A leucine on one of the target's helices lay in the middle of the binding site, surrounded by a small binder's two strands and a helix. The target was a bacterial transferase, or possibly one domain of it, and the binder was a 78-residue minibinder. All structures here were generated by a model, and all effects on binding were predicted from those interfaces, with nothing measured.

Target sequence: MDSINKIFAHNFLAIIYFNFKMLPFSQAIKLPFDFYYKIRFENLSGKVFLNSDKITRGMIKIGGRGSEMFSRTTTIIDLKGIFKINGSLEIGHGCLIRVEKKGVFSTGKSVRIGALSKVFCENNILLKDEIDFSWECQIFDTNFHYIRNVLDNSIDDKVGSVEIGSYNWFGNRITVMKGTKTPDFFIVASNSLCNKNYYNFPQNSVVGGFPAKLIGENKKRIFENLEDTSKFDHE

Starting binder sequence: MWRVEVLVEVDEAYQELEVRIPEDEVEDFVAAVRAYHRGLVAFLDGNYEEVEVTVNIYDEEGNLTAEIKTAKRGGPIN

Modelled complex:
Amino acid sequence: MDSINKIFAHNFLAIIYFNFKMLPFSQAIKLPFDFYYKIRFENLSGKVFLNSDKITRGMIKIGGRGSEMFSRTTTIIDLKGIFKINGSLEIGHGCLIRVEKKGVFSTGKSVRIGALSKVFCENNILLKDEIDFSWECQIFDTNFHYIRNVLDNSIDDKVGSVEIGSYNWFGNRITVMKGTKTPDFFIVASNSLCNKNYYNFPQNSVVGGFPAKLIGENKKRIFENLEDTSKFDHE
Amino acid sequence: MWRVEVLVEVDEAYQELEVRIPEDEVEDFVAAVRAYHRGLVAFLDGNYEEVEVTVNIYDEEGNLTAEIKTAKRGGPIN
Repeated sequence: MDSINKIFAHNFLAIIYFNFKMLPFSQAIKLPFDFYYKIRFENLSGKVFLNSDKITRGMIKIGGRGSEMFSRTTTIIDLKGIFKINGSLEIGHGCLIRVEKKGVFSTGKSVRIGALSKVFCENNILLKDEIDFSWECQIFDTNFHYIRNVLDNSIDDKVGSVEIGSYNWFGNRITVMKGTKTPDFFIVASNSLCNKNYYNFPQNSVVGGFPAKLIGENKKRIFENLEDTSKFDHE
Repeated sequence: MWRVEVLVEVDEAYQELEVRIPEDEVEDFVAAVRAYHRGLVAFLDGNYEEVEVTVNIYDEEGNLTAEIKTAKRGGPIN
């Protein structure tokens, strides 16, 4: 990375515009949001609350991760509701983050969402601390439409809050449906559908499948490179 | 909401930003883009073949109402 191409991976106009439009001046001047490549701000009528003990430049990175495989995909922020950020956050290349007017999307410390993922928030999505979603995941707290039971004429709830526990790792191509809740220390295998409250599952469970079921126990993701005696890259 | 598309090209590198903003904010946004262009040209200090900024402005019905292109050549041929 030693050319104009490295410098222009950062979308400086998007960085300046978003930070000063959405944050108090005292936070905005630190440029905590960093944007990469193609950016679309579909709607910025909502609110951003950055609540971190230390506000640092580029602590929130949007649109860069995974760009070598997914270039030419626009990263889209559509924010009509509330986006609460409580620490570092990385949102990959070509993601769609949509928070509707009544929606609250909250992220804890050290959260990553892989490239080409989608977040649709109409109600409440809480991602706690130390969470990693791989690429092509989708997280939504809504069915988007109302559904009627034709036998008893009742109408299903359109929305259901999503709560993802701390130290959760999701493989690629995971769907998290409305009403999903996960315990702390939890692993979801690639290509899985999460569609219920998993609080009764033990910590360090692995779930997988469509819909996700228990497939492993006493498992924890590690970040240490076992082919090398070097220290962890980061934890 | 009006739609404003910005393409910034520096030789082979480029950046794209698209925003949806109220009509009464468009003039200030375009002025900010022009200030960005001036700062970019100054920062690069002639170390480019061409810097070009394109701004396309669409009204609420999706009609293109303006296209603004600003180009600056640099490098040894200047």

That leucine, target L13, met binder V6, L17 and Y36. The binder's second strand paired with a target strand, E16, E18 and R20 making backbone hydrogen bonds to target I39 and F41. From the binder's first helix, F29 rested on target Y17 and L40 on target F8. Each mutant was made from, and compared with, the best design so far, called the incumbent.

V33W, in the binder's first helix, gave a large predicted loss. The valine had only grazed target L13, and the tryptophan found no lasting contact with the target. A bulky indole may have fitted badly in a space suited to valine, although so faint a lost contact did not itself explain the drop. V33 stayed.

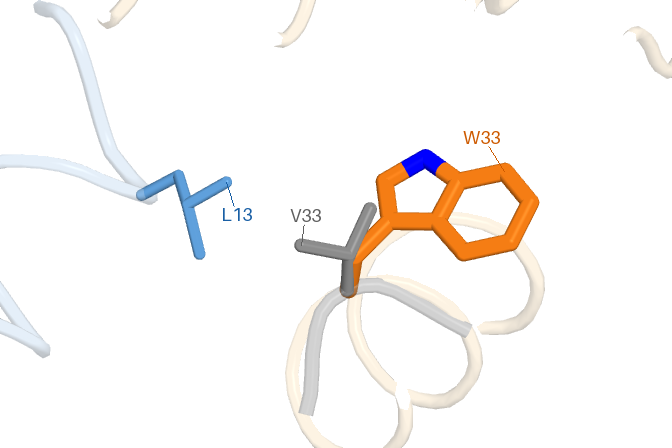
V33W beside target L13, with the old side chain in gray, the new one in orange and the target in blue. Each close-up shows one of several predicted models, with close polar atoms joined by dashes; a bond that most other predictions lack is treated as absent in the text.

Q15Y, on the second strand, produced a better predicted binder. The glutamine had lain against target F8 and N11 and hydrogen-bonded to the backbone of target H10. The tyrosine gave up that bond, kept F8 and N11, and reached target Y37, plausibly because a broad ring suited these aromatic neighbors. Elsewhere, binder E16 gained a backbone hydrogen bond with target Y37, and binder L44 met target F8. In exchange, binder A13 left F8, binder E25 lost its salt bridge to target K21, and binder E18 came near the like-charged target E42. This mutant became the incumbent.

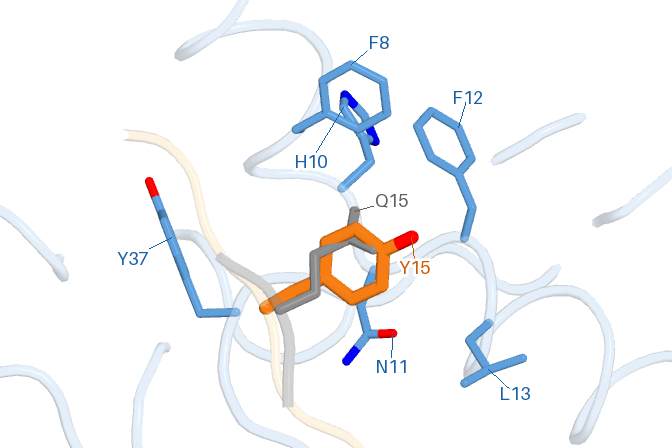
Q15Y among target F8, H10, N11 and Y37.

With L17Y, further along the same strand, computed binding went down sharply. The leucine had nestled among target L13, A14, I39 and F41, where the target's helix and strand came together. The mutant could not be placed on the target with confidence, so its contacts were unknown. Probably this hydrophobic pocket had no room for a longer ring with a polar tip. The leucine was retained.

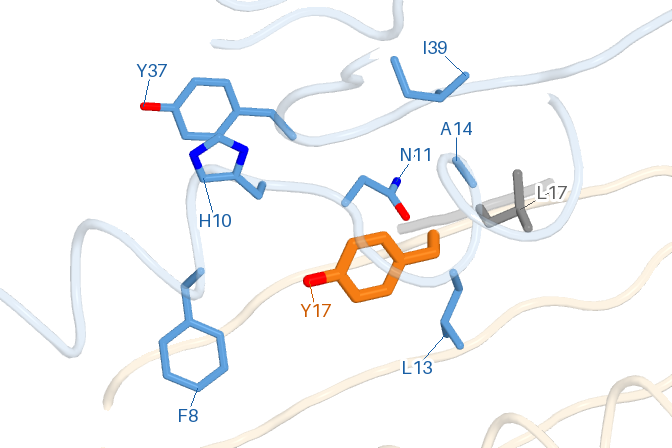
L17Y with target residues including N11, L13, A14 and I39.

Y36F, in the first helix, was less likely to bind, by the model. Both rings lay against target F12, L13 and I16, so the contacts offered no explanation. The hydroxyl was the only chemical difference, and it may have suited a partly exposed edge of the patch. The incumbent kept its tyrosine.

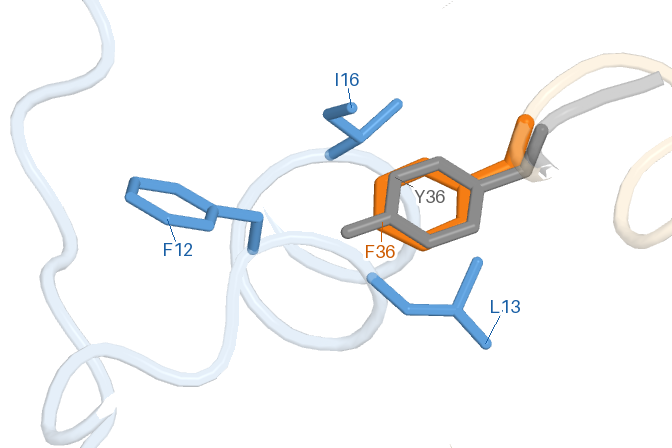
Y36F against target F12, L13 and I16.

E12D, in a binder loop, left predicted binding about where it was. The glutamate had no steady partner, and the shorter aspartate merely brushed target N5. Keeping the charge at the rim of the interface apparently changed little, and the mutation was not carried forward.

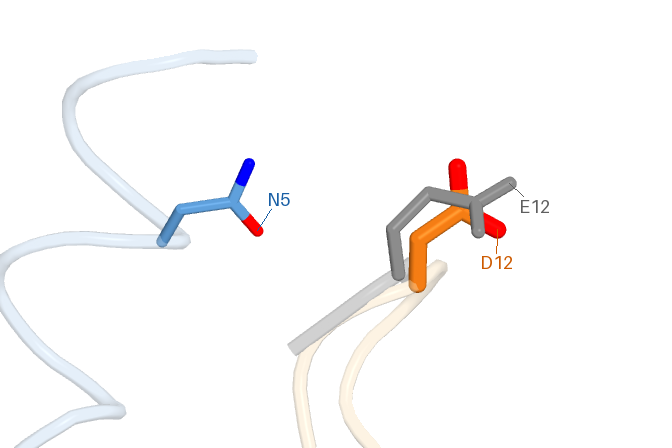
E12D near target N5.

A32F/N47D, pairing a helix mutation with a loop mutation, brought a predicted gain. Binder A32 had made no steady contact, whereas the phenylalanine spread over target L13, I16 and Y17. Binder N47 had skimmed target I4, and the aspartate held no contact. Binder E16 and E25 picked up salt bridges to target K38 and K21, respectively. E16 also lost its backbone bond with target Y37, and binder E18 was no longer close to target E42. The added hydrophobic coverage was the likelier cause, but neither mutation was tested alone. Both joined Q15Y in the incumbent.

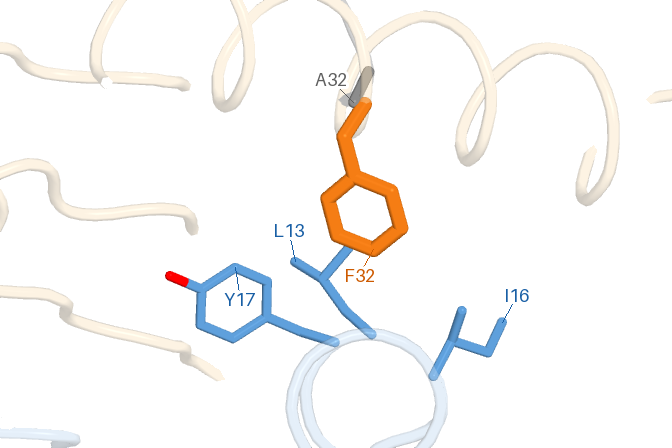
A32F facing target L13, I16 and Y17.

Y36W made a much poorer predicted binder. The tryptophan still met target F12 and L13 but no longer I16, while binder A13 regained target F8. Since the smaller phenylalanine had also fallen short, the position seemed to prefer tyrosine's particular shape and hydroxyl, and being aromatic was not enough. The incumbent stood.

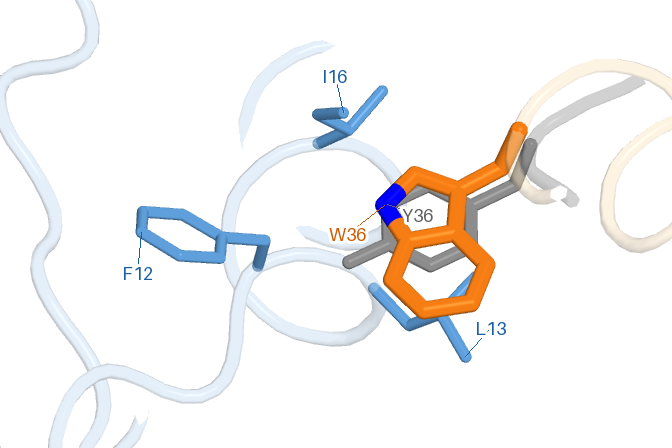
Y36W alongside target F12, L13 and I16.

For L17I/E18K, both on the second strand, computed binding went down. The isoleucine kept target L13, A14 and F41 but exchanged I39 for Y17. The lysine preserved the backbone pairing, yet replaced a salt bridge to target R40 with a positive charge beside that arginine. Among other shifts, binder E16 lost its salt bridge to target K38, and binder Y14 settled against that lysine. Charge repulsion was a reasonable suspect, though the altered branching at position 17 could have contributed. Neither mutation was kept.

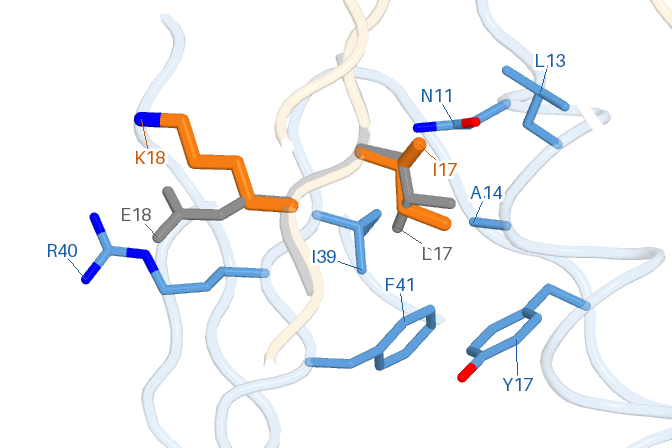
L17I/E18K with target L13, A14, Y17, I39, R40 and F41.

Y15F/E25L, in the second strand and first helix, resulted in a predicted loss. The phenylalanine held the tyrosine's contacts with target F8, N11 and Y37 and added L13. The leucine gave up the salt bridge to target K21 and found nothing in its place. Binder V8, A13 and V10 gained packing around target F8 and I4, but binder R20 lost its backbone bond to target F41, and binder F32 and Y36 parted from target Y17 and I16. This suggested a binder tipping toward one end of the site, for which either mutation might have been responsible. The pair was set aside.

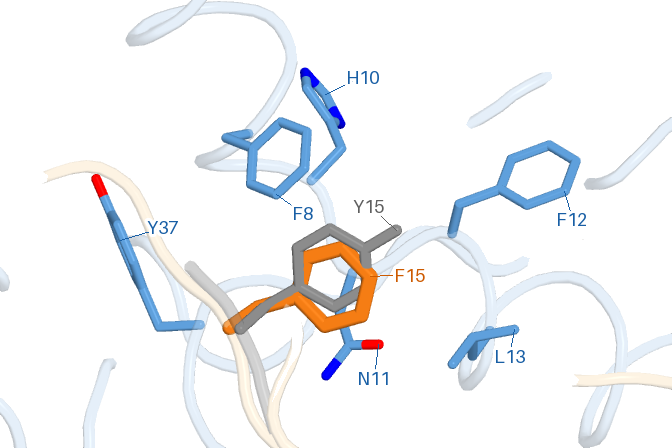
Y15F amid target F8, N11, L13 and Y37.

L17Y/L44Q was far less likely to bind, by the model. In the incumbent, L17 had filled the pocket between the target's helix and strand, and L44, in the first helix, had leaned on target F8. No reliable bound arrangement emerged for the mutant. L17Y alone had done the same earlier and was probably sufficient here, leaving the effect of L44Q unknown. Both leucines remained.

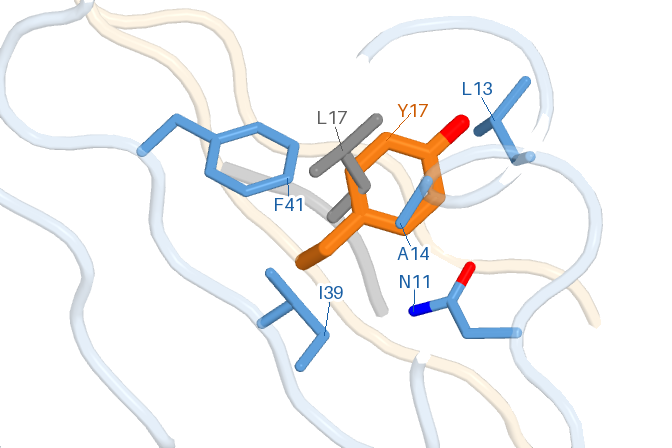
L17Y, overlaid on the earlier design's pose, with target N11, L13, A14, I39 and F41.

E12A/A13I, where the loop entered the second strand, sent computed binding far down. In this incumbent, E12 had rested on target M1 and A13 on target I4. The new alanine had no steady contact, and the isoleucine met target N5 and F8 instead of I4. A branched side chain may have crowded this end of the site, but its effect could not be separated from removal of the glutamate. The incumbent was unchanged.

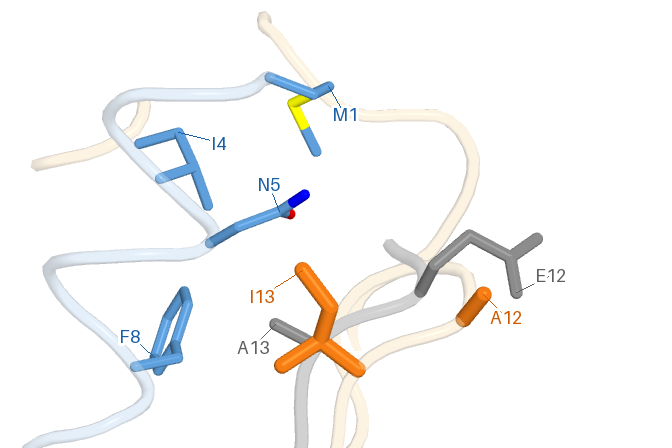
E12A/A13I next to target M1, I4, N5 and F8.

M1Y/E12D came out roughly level with the incumbent in predicted binding. At the binder's first position, methionine and tyrosine alike only grazed target N43. The aspartate traded packing on target M1 for a light touch on N5, and the salt bridge from binder E25 to target K21 disappeared. These peripheral contacts seemed to count for little, and neither mutation was adopted.

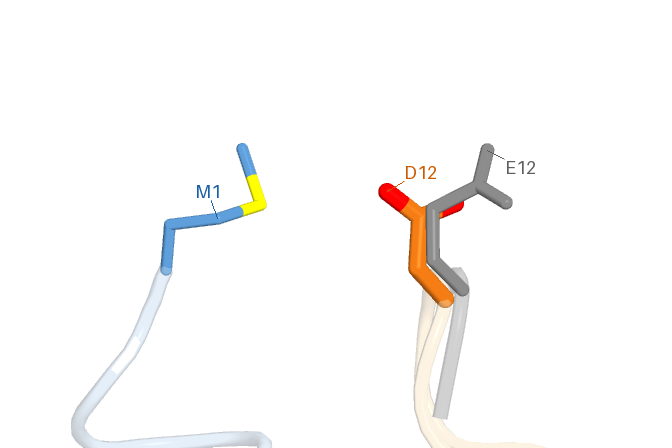
E12D near target M1.

W2Y, on the binder's first strand, made no appreciable difference to computed binding. Neither ring had a steady contact with the target, which fitted the outcome. Binder E25 again lost its salt bridge to target K21 at no evident cost. W2 stayed.

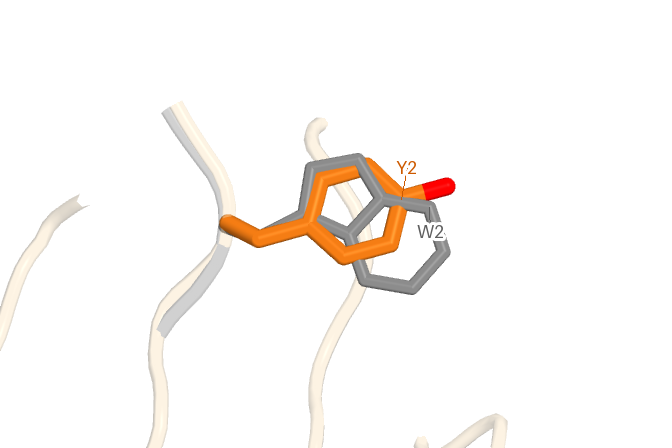
W2Y, with no target residue close enough to be drawn.

E16L, on the second strand, yielded a poorer predicted binder. The leucine kept the backbone hydrogen bonds to target N11 and I39 and still lay along target K38, but could not form the glutamate's salt bridge with it. Binder Y15 also shifted from target Y37 to L13, binder A13 met target F8, and binder E25 let go of target K21. The missing charge pair with K38 was the simplest explanation, and the glutamate was retained.

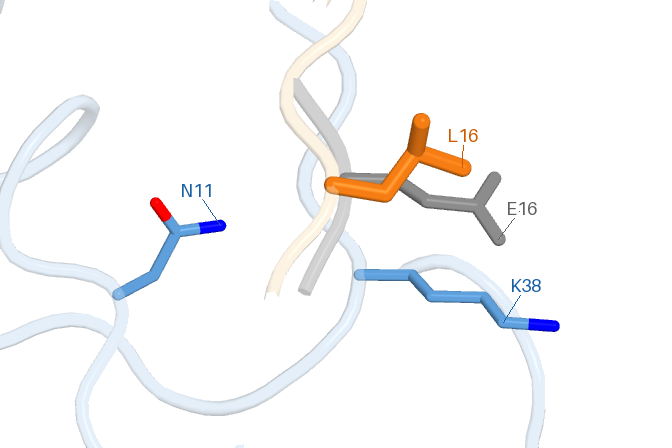
E16L beside target N11 and K38.

E18F/F29L, in the second strand and first helix, led to a large predicted loss. The new phenylalanine maintained the backbone pairing and lay against target R40, but without the salt bridge. The leucine still reached target Y17, though with a smaller, nonaromatic side chain. Binder E16 also lost its salt bridge to target K38, and binder Y36 its contact with target I16. Both mutants lacking E18 had fared worse, which pointed to its charge, but each carried a second mutation. This pair was dropped too.

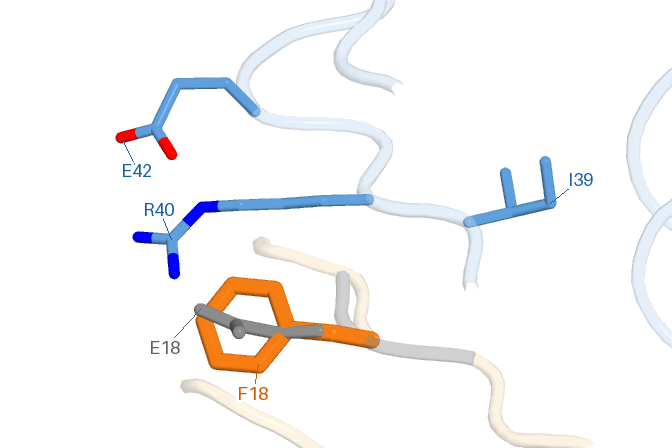
E18F with target I39, R40 and E42.

The best design overall was Q15Y/A32F/N47D, a far better predicted binder than the start, with a confidently modelled interface.

Final binder sequence: MWRVEVLVEVDEAYYELEVRIPEDEVEDFVAFVRAYHRGLVAFLDGDYEEVEVTVNIYDEEGNLTAEIKTAKRGGPIN

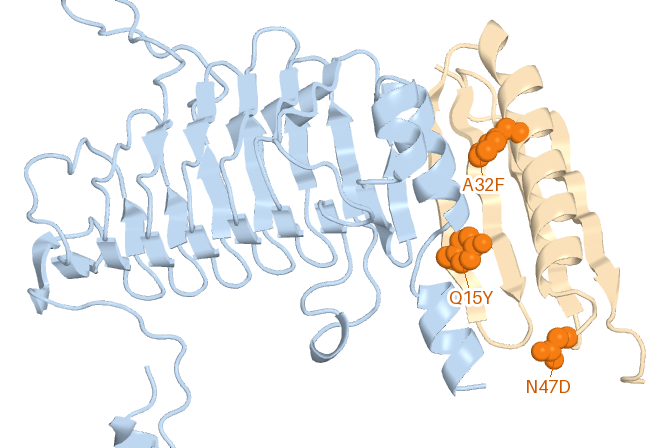
The final complex, with the target in pale blue, the binder in pale orange and the side chains of Q15Y/A32F/N47D as orange spheres.

The predictions favored a binder that paired a strand with target I39 and F41 while covering the hydrophobic helical surface alongside. On that strand, they favored tyrosine at 15 against target F8, N11 and Y37, and leucine at 17 in the pocket of target L13, A14, I39 and F41. Complementary charges lined the pairing: binder E16 faced target K38, binder E18 faced target R40, and binder R20, never mutated, faced target E42. On the binder's helix, the preferred arrangement set F29, F32 and Y36 over target F12, L13, I16 and Y17, with L40 and L44 on target F8, although among these only position 36 was tested alone.

Conservative changes at binder positions 2 and 12 offered little. The predictions argued against tyrosine at 17, tryptophan at 33, and either phenylalanine or tryptophan at 36. They also disfavored removing the negative charge at 16 and, less certainly, at 18, where the binder faced the target's basic strand.